Substitutions in a minibinder designed against Solenopsis venom allergen 2

The target was venom allergen 2 from Solenopsis.

Target sequence: MKSFVLATCLLGFAQIIYADNKELKIIRKDVAECLRTLPKCGNQPDDPLARVDVWHCAMAKRGVYDNPDPAVIKERSMKMCTKIITDPANVENCKKVASRCVDRETQGPKSNRQKAVNIIGCALRAGVAETTVLARKK

Starting minibinder: SRKEQIEDLKNEILADPEMTLEEAREEFDNFATIAPLDPEAQEFFDQKKKEAEEEAKRREAARAQ

Here is the predicted structure of the unmutated complex.
Amino acid sequence: MKSFVLATCLLGFAQIIYADNKELKIIRKDVAECLRTLPKCGNQPDDPLARVDVWHCAMAKRGVYDNPDPAVIKERSMKMCTKIITDPANVENCKKVASRCVDRETQGPKSNRQKAVNIIGCALRAGVAETTVLARKK
Amino acid sequence: SRKEQIEDLKNEILADPEMTLEEAREEFDNFATIAPLDPEAQEFFDQKKKEAEEEAKRREAARAQ
């Protein structure tokens, strides 16, 4: 289907929708591997998707923090929103939260690792993990 | 529902005609690691996992022909 009319966002991606499924499989694998390898300390939440260390580990495996430039972290974080969330309103909120958390948590003298951990903490406090396709529905 | 998520997982796995038995097993194991299952969901999960593994095994055998 051609999309040169109005929106142009409607390229013939119908046959490519499946790339989202492949990316979700990779992220699910990364989260599961992180969960199997990270020790559970006594005060951490029981829900794996509420754990900062689990999300930090998984996002690092995807290369989100490989380049410490905040603009690159922001771009990669916002791209991740589109891979793990299907509801368009929740994708947009995830992108806004990611942008705000990167801007806030990359200020100042902390190490790049601590900045990445703090970005994840900021996003989890904003409730983004609950909107992902990985979340357990209550 | 959790059962719907499990059915979707099976369908996602089997949408890839090159899926191997080992890969199918891994996908189900990763799902279960993240998503704790009550006893009813566990039974459904085990059945869908078995269905997916058997189909992947059949496809592997056909590719080896």

All structures and changes in binding described here were computational predictions, and none was measured at the bench.

(1) Changing arginine 2 to serine, in the binder's first helix, gave a mutant that ranked higher than the starting design. Arg2 had placed its positive charge close to that of the target's Arg136. The small, neutral serine only grazed Arg136 and Lys137, and the binder's Gln5 came to rest against Lys137. Relief of charge repulsion was the likely benefit, and this mutant became the running best.

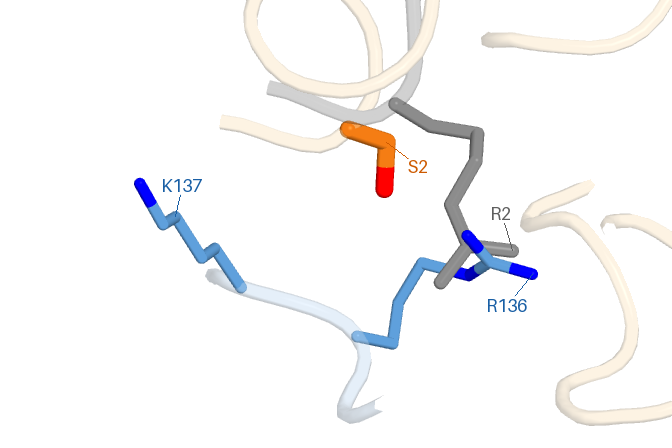
Arginine 2 to serine beside target Arg136 and Lys137, with the old side chain in gray, the new one in orange and the target's residues in blue. Only one of the repeated predictions is pictured each time, with dashes for its possible hydrogen bonds; a bond that most other predictions lack is treated as absent in the text.

(2) Substitution of aspartate 38 to glutamate left predicted binding essentially unchanged. Neither side chain at this loop position kept a consistent contact with the target, so the longer reach apparently had nothing to act on. The running best retained Asp38.

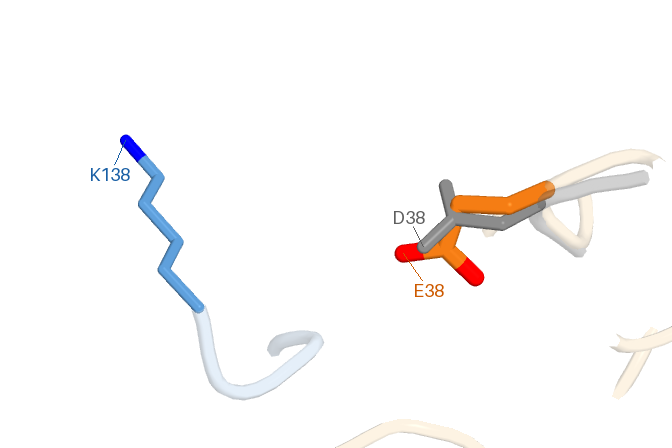
Aspartate 38 to glutamate, shown with target Lys138.

(3) The mutant carrying leucine 37 to isoleucine ranked level with the running best and was not kept. In the same loop, Leu37 had only brushed the target's Arg136. Isoleucine gave up that marginal contact at no evident cost.

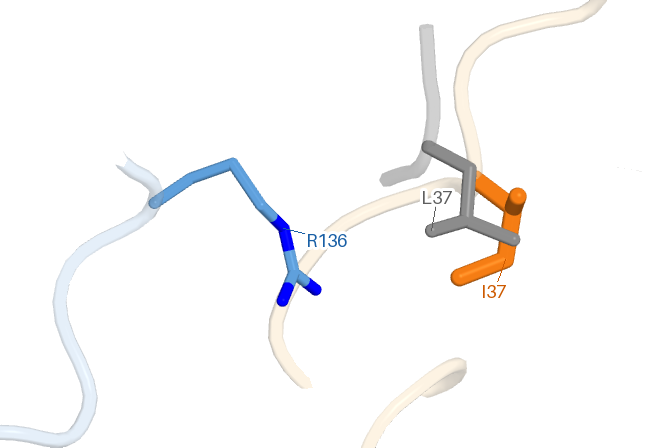
Leucine 37 to isoleucine, shown with target Arg136.

(4) With asparagine 30 changed to leucine, in the second helix, the binder was predicted to bind far worse. Asn30 had lain against the target's Arg28 and Ala32 and formed a hydrogen bond with Arg36. The mutant could not be placed reliably on the target. Leucine is similar in size but its side chain cannot form hydrogen bonds, which suggested that this position needed a polar partner for Arg36. Asn30 stayed.

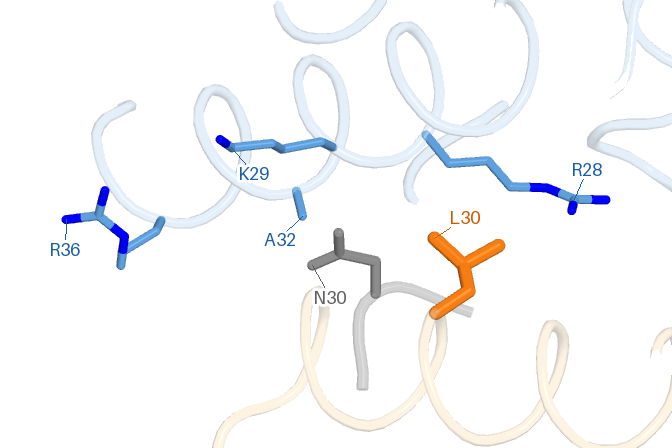
Asparagine 30 to leucine among target Arg28, Lys29, Ala32 and Arg36.

(5) Changing leucine 9 to methionine made little difference to the ranking. From the first helix, Leu9 had scarcely reached the target's Arg28, whereas methionine lay against it, and the binder's Asp8 gained a salt bridge with Lys137. These added contacts brought no predicted advantage, and the substitution was set aside.

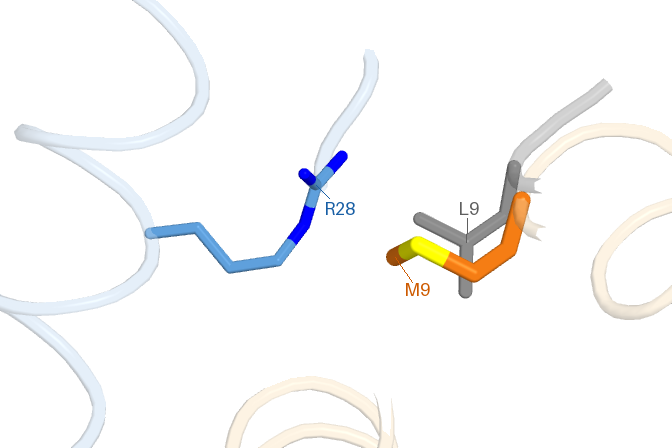
Leucine 9 to methionine next to target Arg28.

(6) Predicted binding was much weaker after substitution of isoleucine 34 to leucine. Ile34, in the second helix, had nestled among the target's Val31, Ala32, Leu49, Leu134 and Arg28, a largely hydrophobic patch. Leucine kept only Val31 and Ala32. The binder's Gln5 also lost its hydrogen bonds to the backbone of Ala135 and Lys137, and Asn30 lost contact with Arg28. Since these side chains are isomers, the result pointed to shape: isoleucine branches closer to the backbone and evidently fitted the patch better. Ile34 was retained.

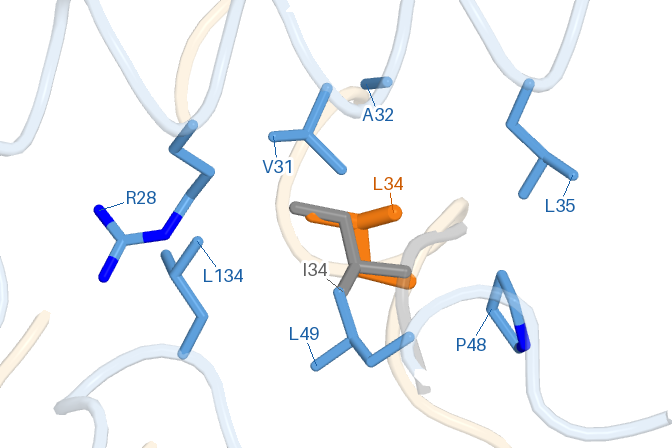
Isoleucine 34 to leucine amid target residues including Arg28, Val31, Ala32, Leu49 and Leu134.

(7) Changing isoleucine 13 to leucine had no appreciable effect on predicted binding. Either side chain in this first-helix position made only glancing contact with the target's Lys25, so branching probably mattered little here. The running best was unchanged.

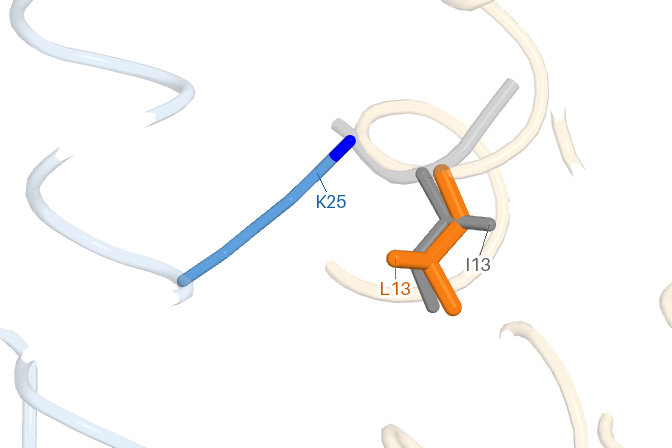
Isoleucine 13 to leucine near target Lys25.

(8) A double mutant, glutamine 5 to methionine with asparagine 30 to aspartate, ranked about the same as the running best. Methionine lay against the target's Ala135 and Arg136 but gave up the hydrogen bonds from Gln5 to the backbone of Ala135 and Lys137. Aspartate preserved the contacts with Arg28 and Ala32 and turned the hydrogen bond with Arg36 into a salt bridge, consistent with a polar requirement at position 30. A loss and a gain might have cancelled, but the pair could not show this. Neither substitution was kept.

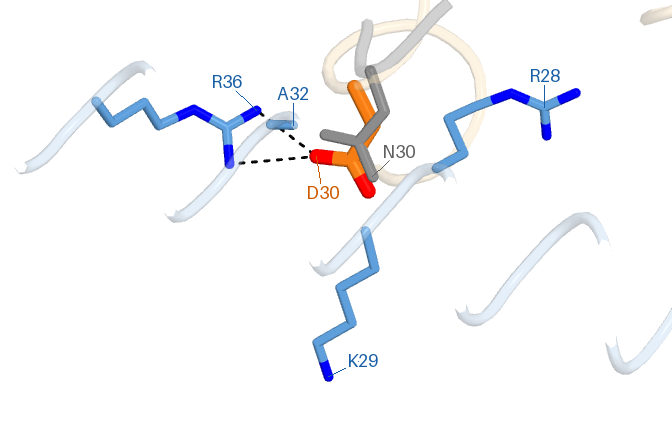
Asparagine 30 to aspartate, shown with target Arg28, Lys29, Ala32 and Arg36.

(9) Together, leucine 9 to phenylalanine and glutamate 26 to glutamine gave stronger predicted binding. Phenylalanine lay against the target's Arg28, which leucine had hardly reached, and an aromatic ring can pair favorably with arginine's flat, charged end. In the second helix, Gln26 gave up the packing and salt bridge that Glu26 had made with Lys29 and only skimmed Arg36. The binder's Glu27 also lost a salt bridge with Arg28. This mutant alone could not apportion the credit, and both substitutions entered the running best.

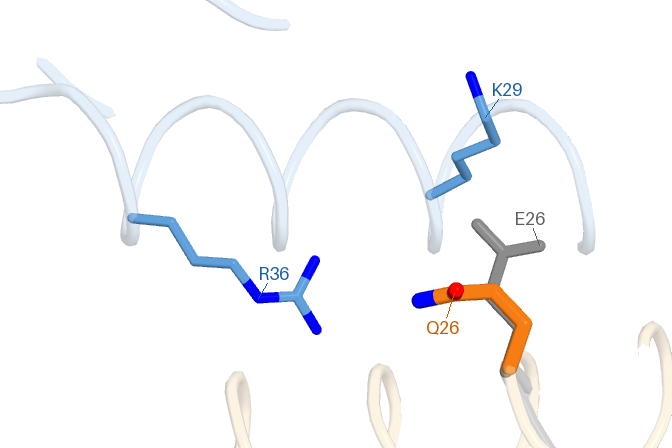
Glutamate 26 to glutamine, shown with target Lys29 and Arg36.

(10) Made on its own, glutamine 5 to methionine ranked lower than the running best. Methionine stayed against the target's Arg136 but lost contact with Lys137 and the hydrogen bonds to the backbone of Ala135 and Lys137. New contacts elsewhere, of the binder's Asp16 with Tyr18 and Phe31 with Arg136, did not compensate. The glutamine amide therefore seemed useful for holding this target loop. Asp30 might have masked the same loss in mutant 8, although the backgrounds also differed. Gln5 was retained.

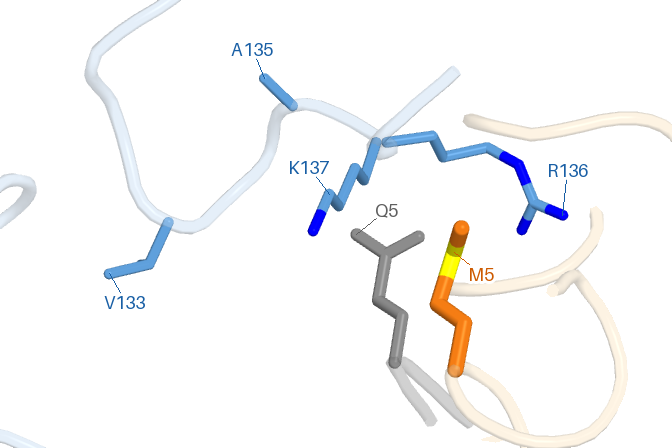
Glutamine 5 to methionine beside target Val133, Ala135, Arg136 and Lys137.

(11) Substitution of glutamate 27 to serine, in the second helix, sharply weakened predicted binding. Glu27 had lain along the target's Lys25, and the mutant yielded no dependable model of the complex. Serine removed both length and negative charge beside a basic surface, and either loss could have been responsible. The substitution was discarded.

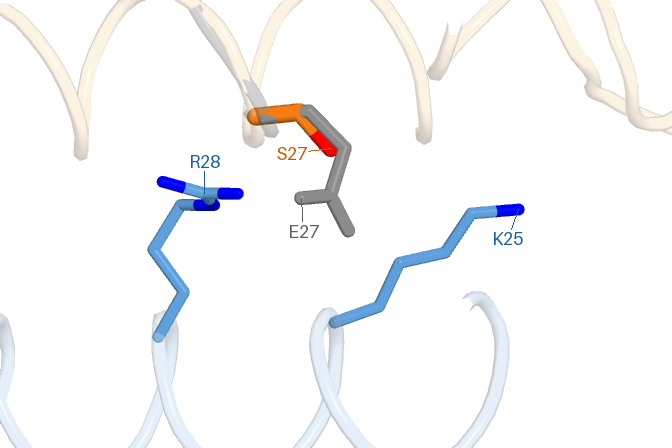
Glutamate 27 to serine, overlaid on the earlier design's pose, with target Lys25 and Arg28.

(12) The mutant with phenylalanine 9 changed to methionine ranked far lower, and Phe9 stayed. The ring had rested on the target's Arg28, whereas methionine held no lasting contact. With Gln26 present in both designs, this comparison isolated the value of the phenylalanine. Methionine had reached Arg28 and matched leucine in mutant 5, when Glu26 was still present, so the ring may have mattered especially once the salt bridge from Glu26 to Lys29 was gone.

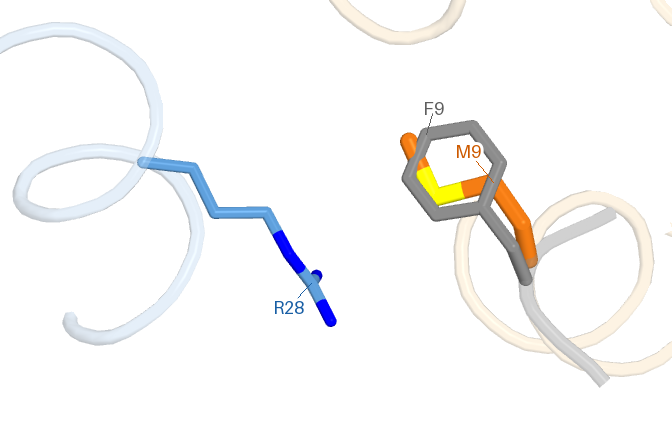
Phenylalanine 9 to methionine next to target Arg28.

(13) Changing glutamate 27 to glutamine left the ranking much as it was. Glutamine lay against the target's Lys25 just as glutamate had. The negative charge thus appeared dispensable, and serine had more probably suffered from its shortness. The running best kept Glu27.

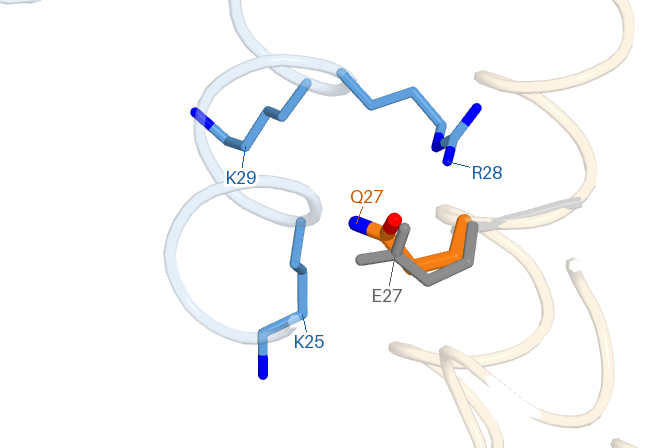
Glutamate 27 to glutamine, shown with target Lys25, Arg28 and Lys29.

(14) With isoleucine 34 changed to threonine, the binder was predicted to bind worse. Threonine touched the target's Val31 and Ala32 but no longer reached Arg28, Leu49 or Leu134. The binder's Glu12 lost its salt bridge with Arg28, while Asn30 gained contact with Lys29 and Pro36 with Pro48. Threonine shares isoleucine's branching but is smaller and more polar, so it probably underfilled the patch. It was not adopted.

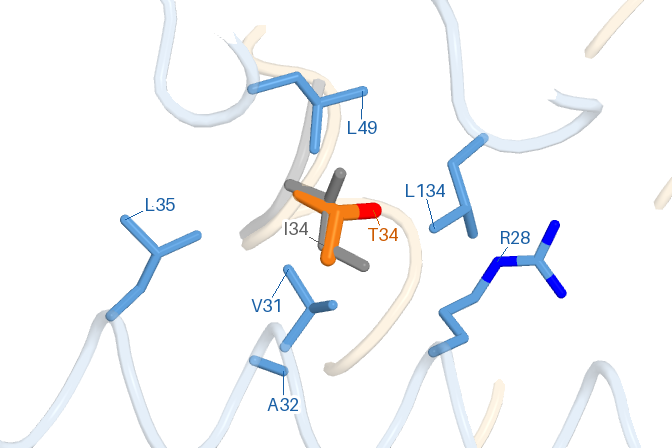
Isoleucine 34 to threonine amid target Arg28, Val31, Ala32, Leu35, Leu49 and Leu134.

(15) Substitution of isoleucine 34 to glutamate ranked far lower and was dropped. No credible bound arrangement emerged, so there were no new contacts to inspect. A carboxylate among the target's Val31, Ala32, Leu49 and Leu134 would be costly to strip of water, and the neighboring Arg28 apparently could not offset this.

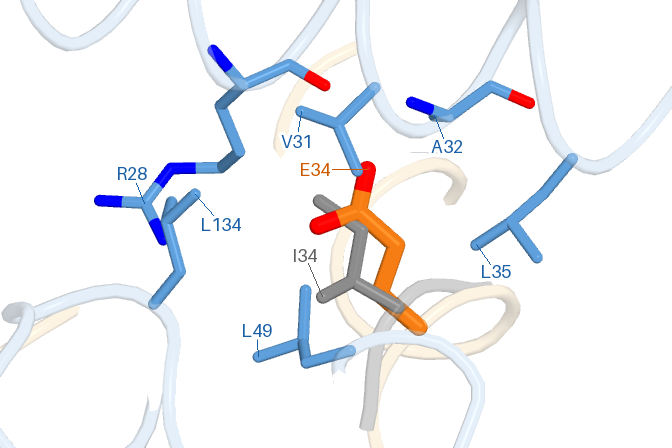
Isoleucine 34 to glutamate, overlaid on the earlier design's pose, with target Arg28, Val31, Ala32, Leu35, Leu49 and Leu134.

(16) Combining aspartate 8 to leucine with phenylalanine 31 to lysine made predicted binding far weaker. Asp8, in the first helix, had only grazed the target's Lys137, and Phe31, in the second, had only grazed Arg28. The mutant's position on the target was uncertain, and such slight contacts did not explain the loss. Removing an acid and adding a base near a positive surface might have contributed, as might disturbance of the binder's fold. Neither substitution could be blamed individually, and neither was kept.

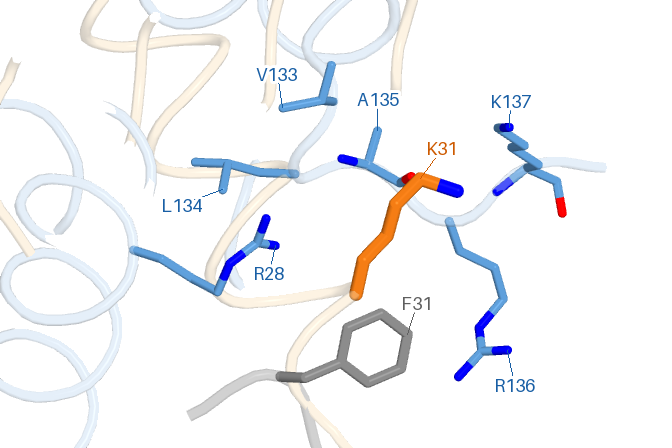
Phenylalanine 31 to lysine, overlaid on the earlier design's pose, with target Arg28 and the stretch from Val133 to Lys137.

(17) The mutant carrying glutamate 27 to leucine was predicted to bind much worse. In place of the contact with the target's Lys25, there was no trustworthy placement of the binder at all. Considered with serine and glutamine, this suggested that position 27 needed both reach and a polar tip. Glu27 again remained.

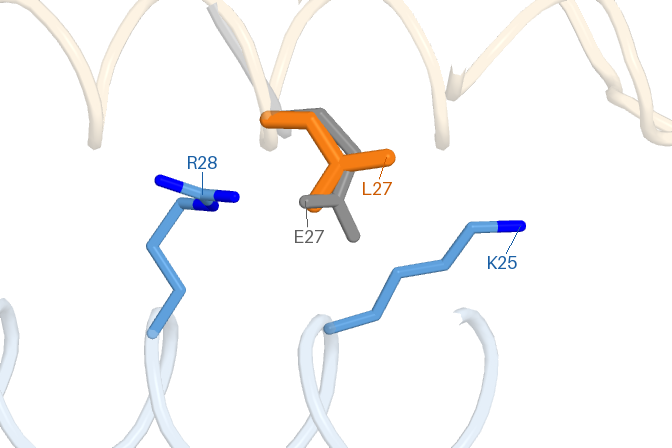
Glutamate 27 to leucine, overlaid on the earlier design's pose, with target Lys25 and Arg28.

(18) Changing alanine 35 to tyrosine, in the loop after the second helix, strengthened predicted binding. Alanine had made only faint contact with the target's Leu134 and Arg136. Tyrosine lay against Arg136 and formed a hydrogen bond to the backbone of Leu134, plausibly making use of both ring and hydroxyl. The binder's Gln5 exchanged its hydrogen bond to the Ala135 backbone and its packing against Lys137 for a hydrogen bond with Arg136, and Glu27 regained its salt bridge with Arg28. This mutant became the running best.

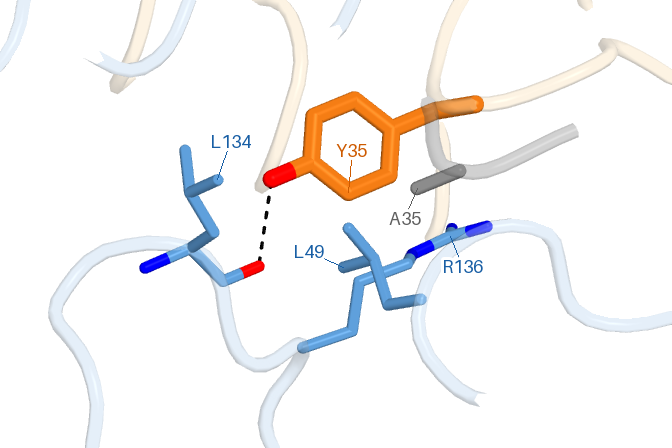
Alanine 35 to tyrosine, shown with target Leu49, Leu134 and Arg136.

(19) Substitution of glutamate 12 to asparagine, in the first helix, ranked on a par with the running best. Glu12 had made a backbone hydrogen bond with the target's Asn21 and a salt bridge with Arg28. Asparagine still hydrogen-bonded to Asn21 but lost the salt bridge, which therefore appeared expendable. It was not carried forward.

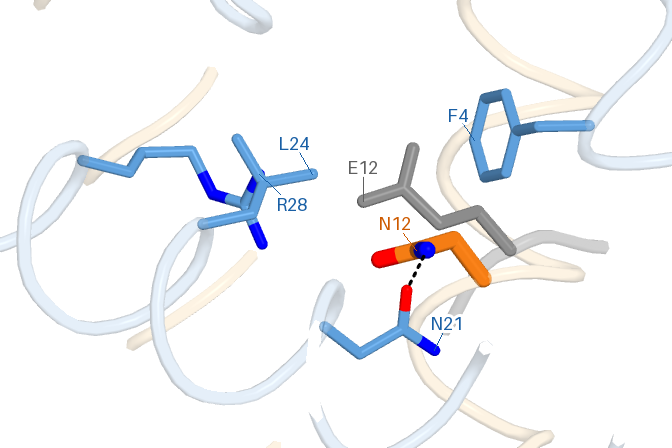
Glutamate 12 to asparagine near target Phe4, Asn21, Leu24 and Arg28.

The best design overall was mutant 18, which carried arginine 2 to serine, leucine 9 to phenylalanine, glutamate 26 to glutamine and alanine 35 to tyrosine. It ranked far higher than the starting design, and its interface was predicted with confidence.

Final minibinder: SSKEQIEDFKNEILADPEMTLEEARQEFDNFATIYPLDPEAQEFFDQKKKEAEEEAKRREAARAQ

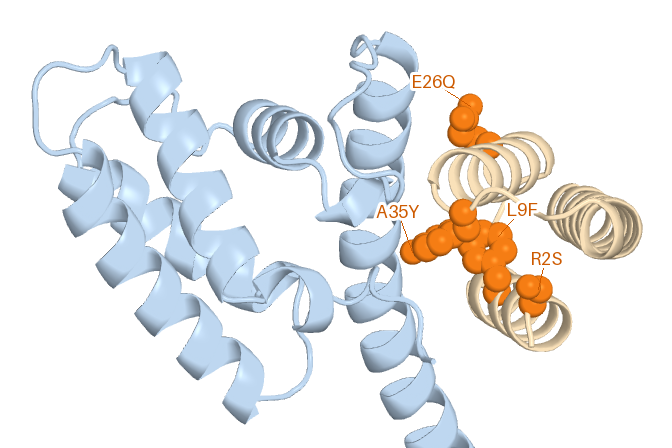
The final complex, with the target in pale blue, the binder in pale orange and the side chains that differ from the start as orange spheres.

The predictions favored a binder that fitted the hydrophobic patch around the target's Val31, Ala32 and Leu49 and met the surrounding basic residues with polar or aromatic side chains. In the binder's second helix, this meant isoleucine at position 34, a hydrogen-bond acceptor at 30 facing Arg36, and a long polar residue, glutamate or glutamine, at 27 beside Lys25. The binder's Asp29 and Thr33 also hydrogen-bonded to Arg36, and Asp16 contacted Tyr18 and Lys25, but these positions were never varied. Aromatic rings were favored against target arginines, with Phe9 on Arg28 and Tyr35 on Arg136, while Gln5 supplied hydrogen bonds to the loop containing Arg136. The conservative substitutions tried at binder positions 12, 13, 37 and 38 mattered little. The predictions disfavored a positive charge at position 2 near Arg136, leucine at 27 or 30, a short side chain at 27, methionine in place of Gln5 or Phe9, the pairing of Leu8 with Lys31, and every replacement tried for Ile34, even its isomer leucine.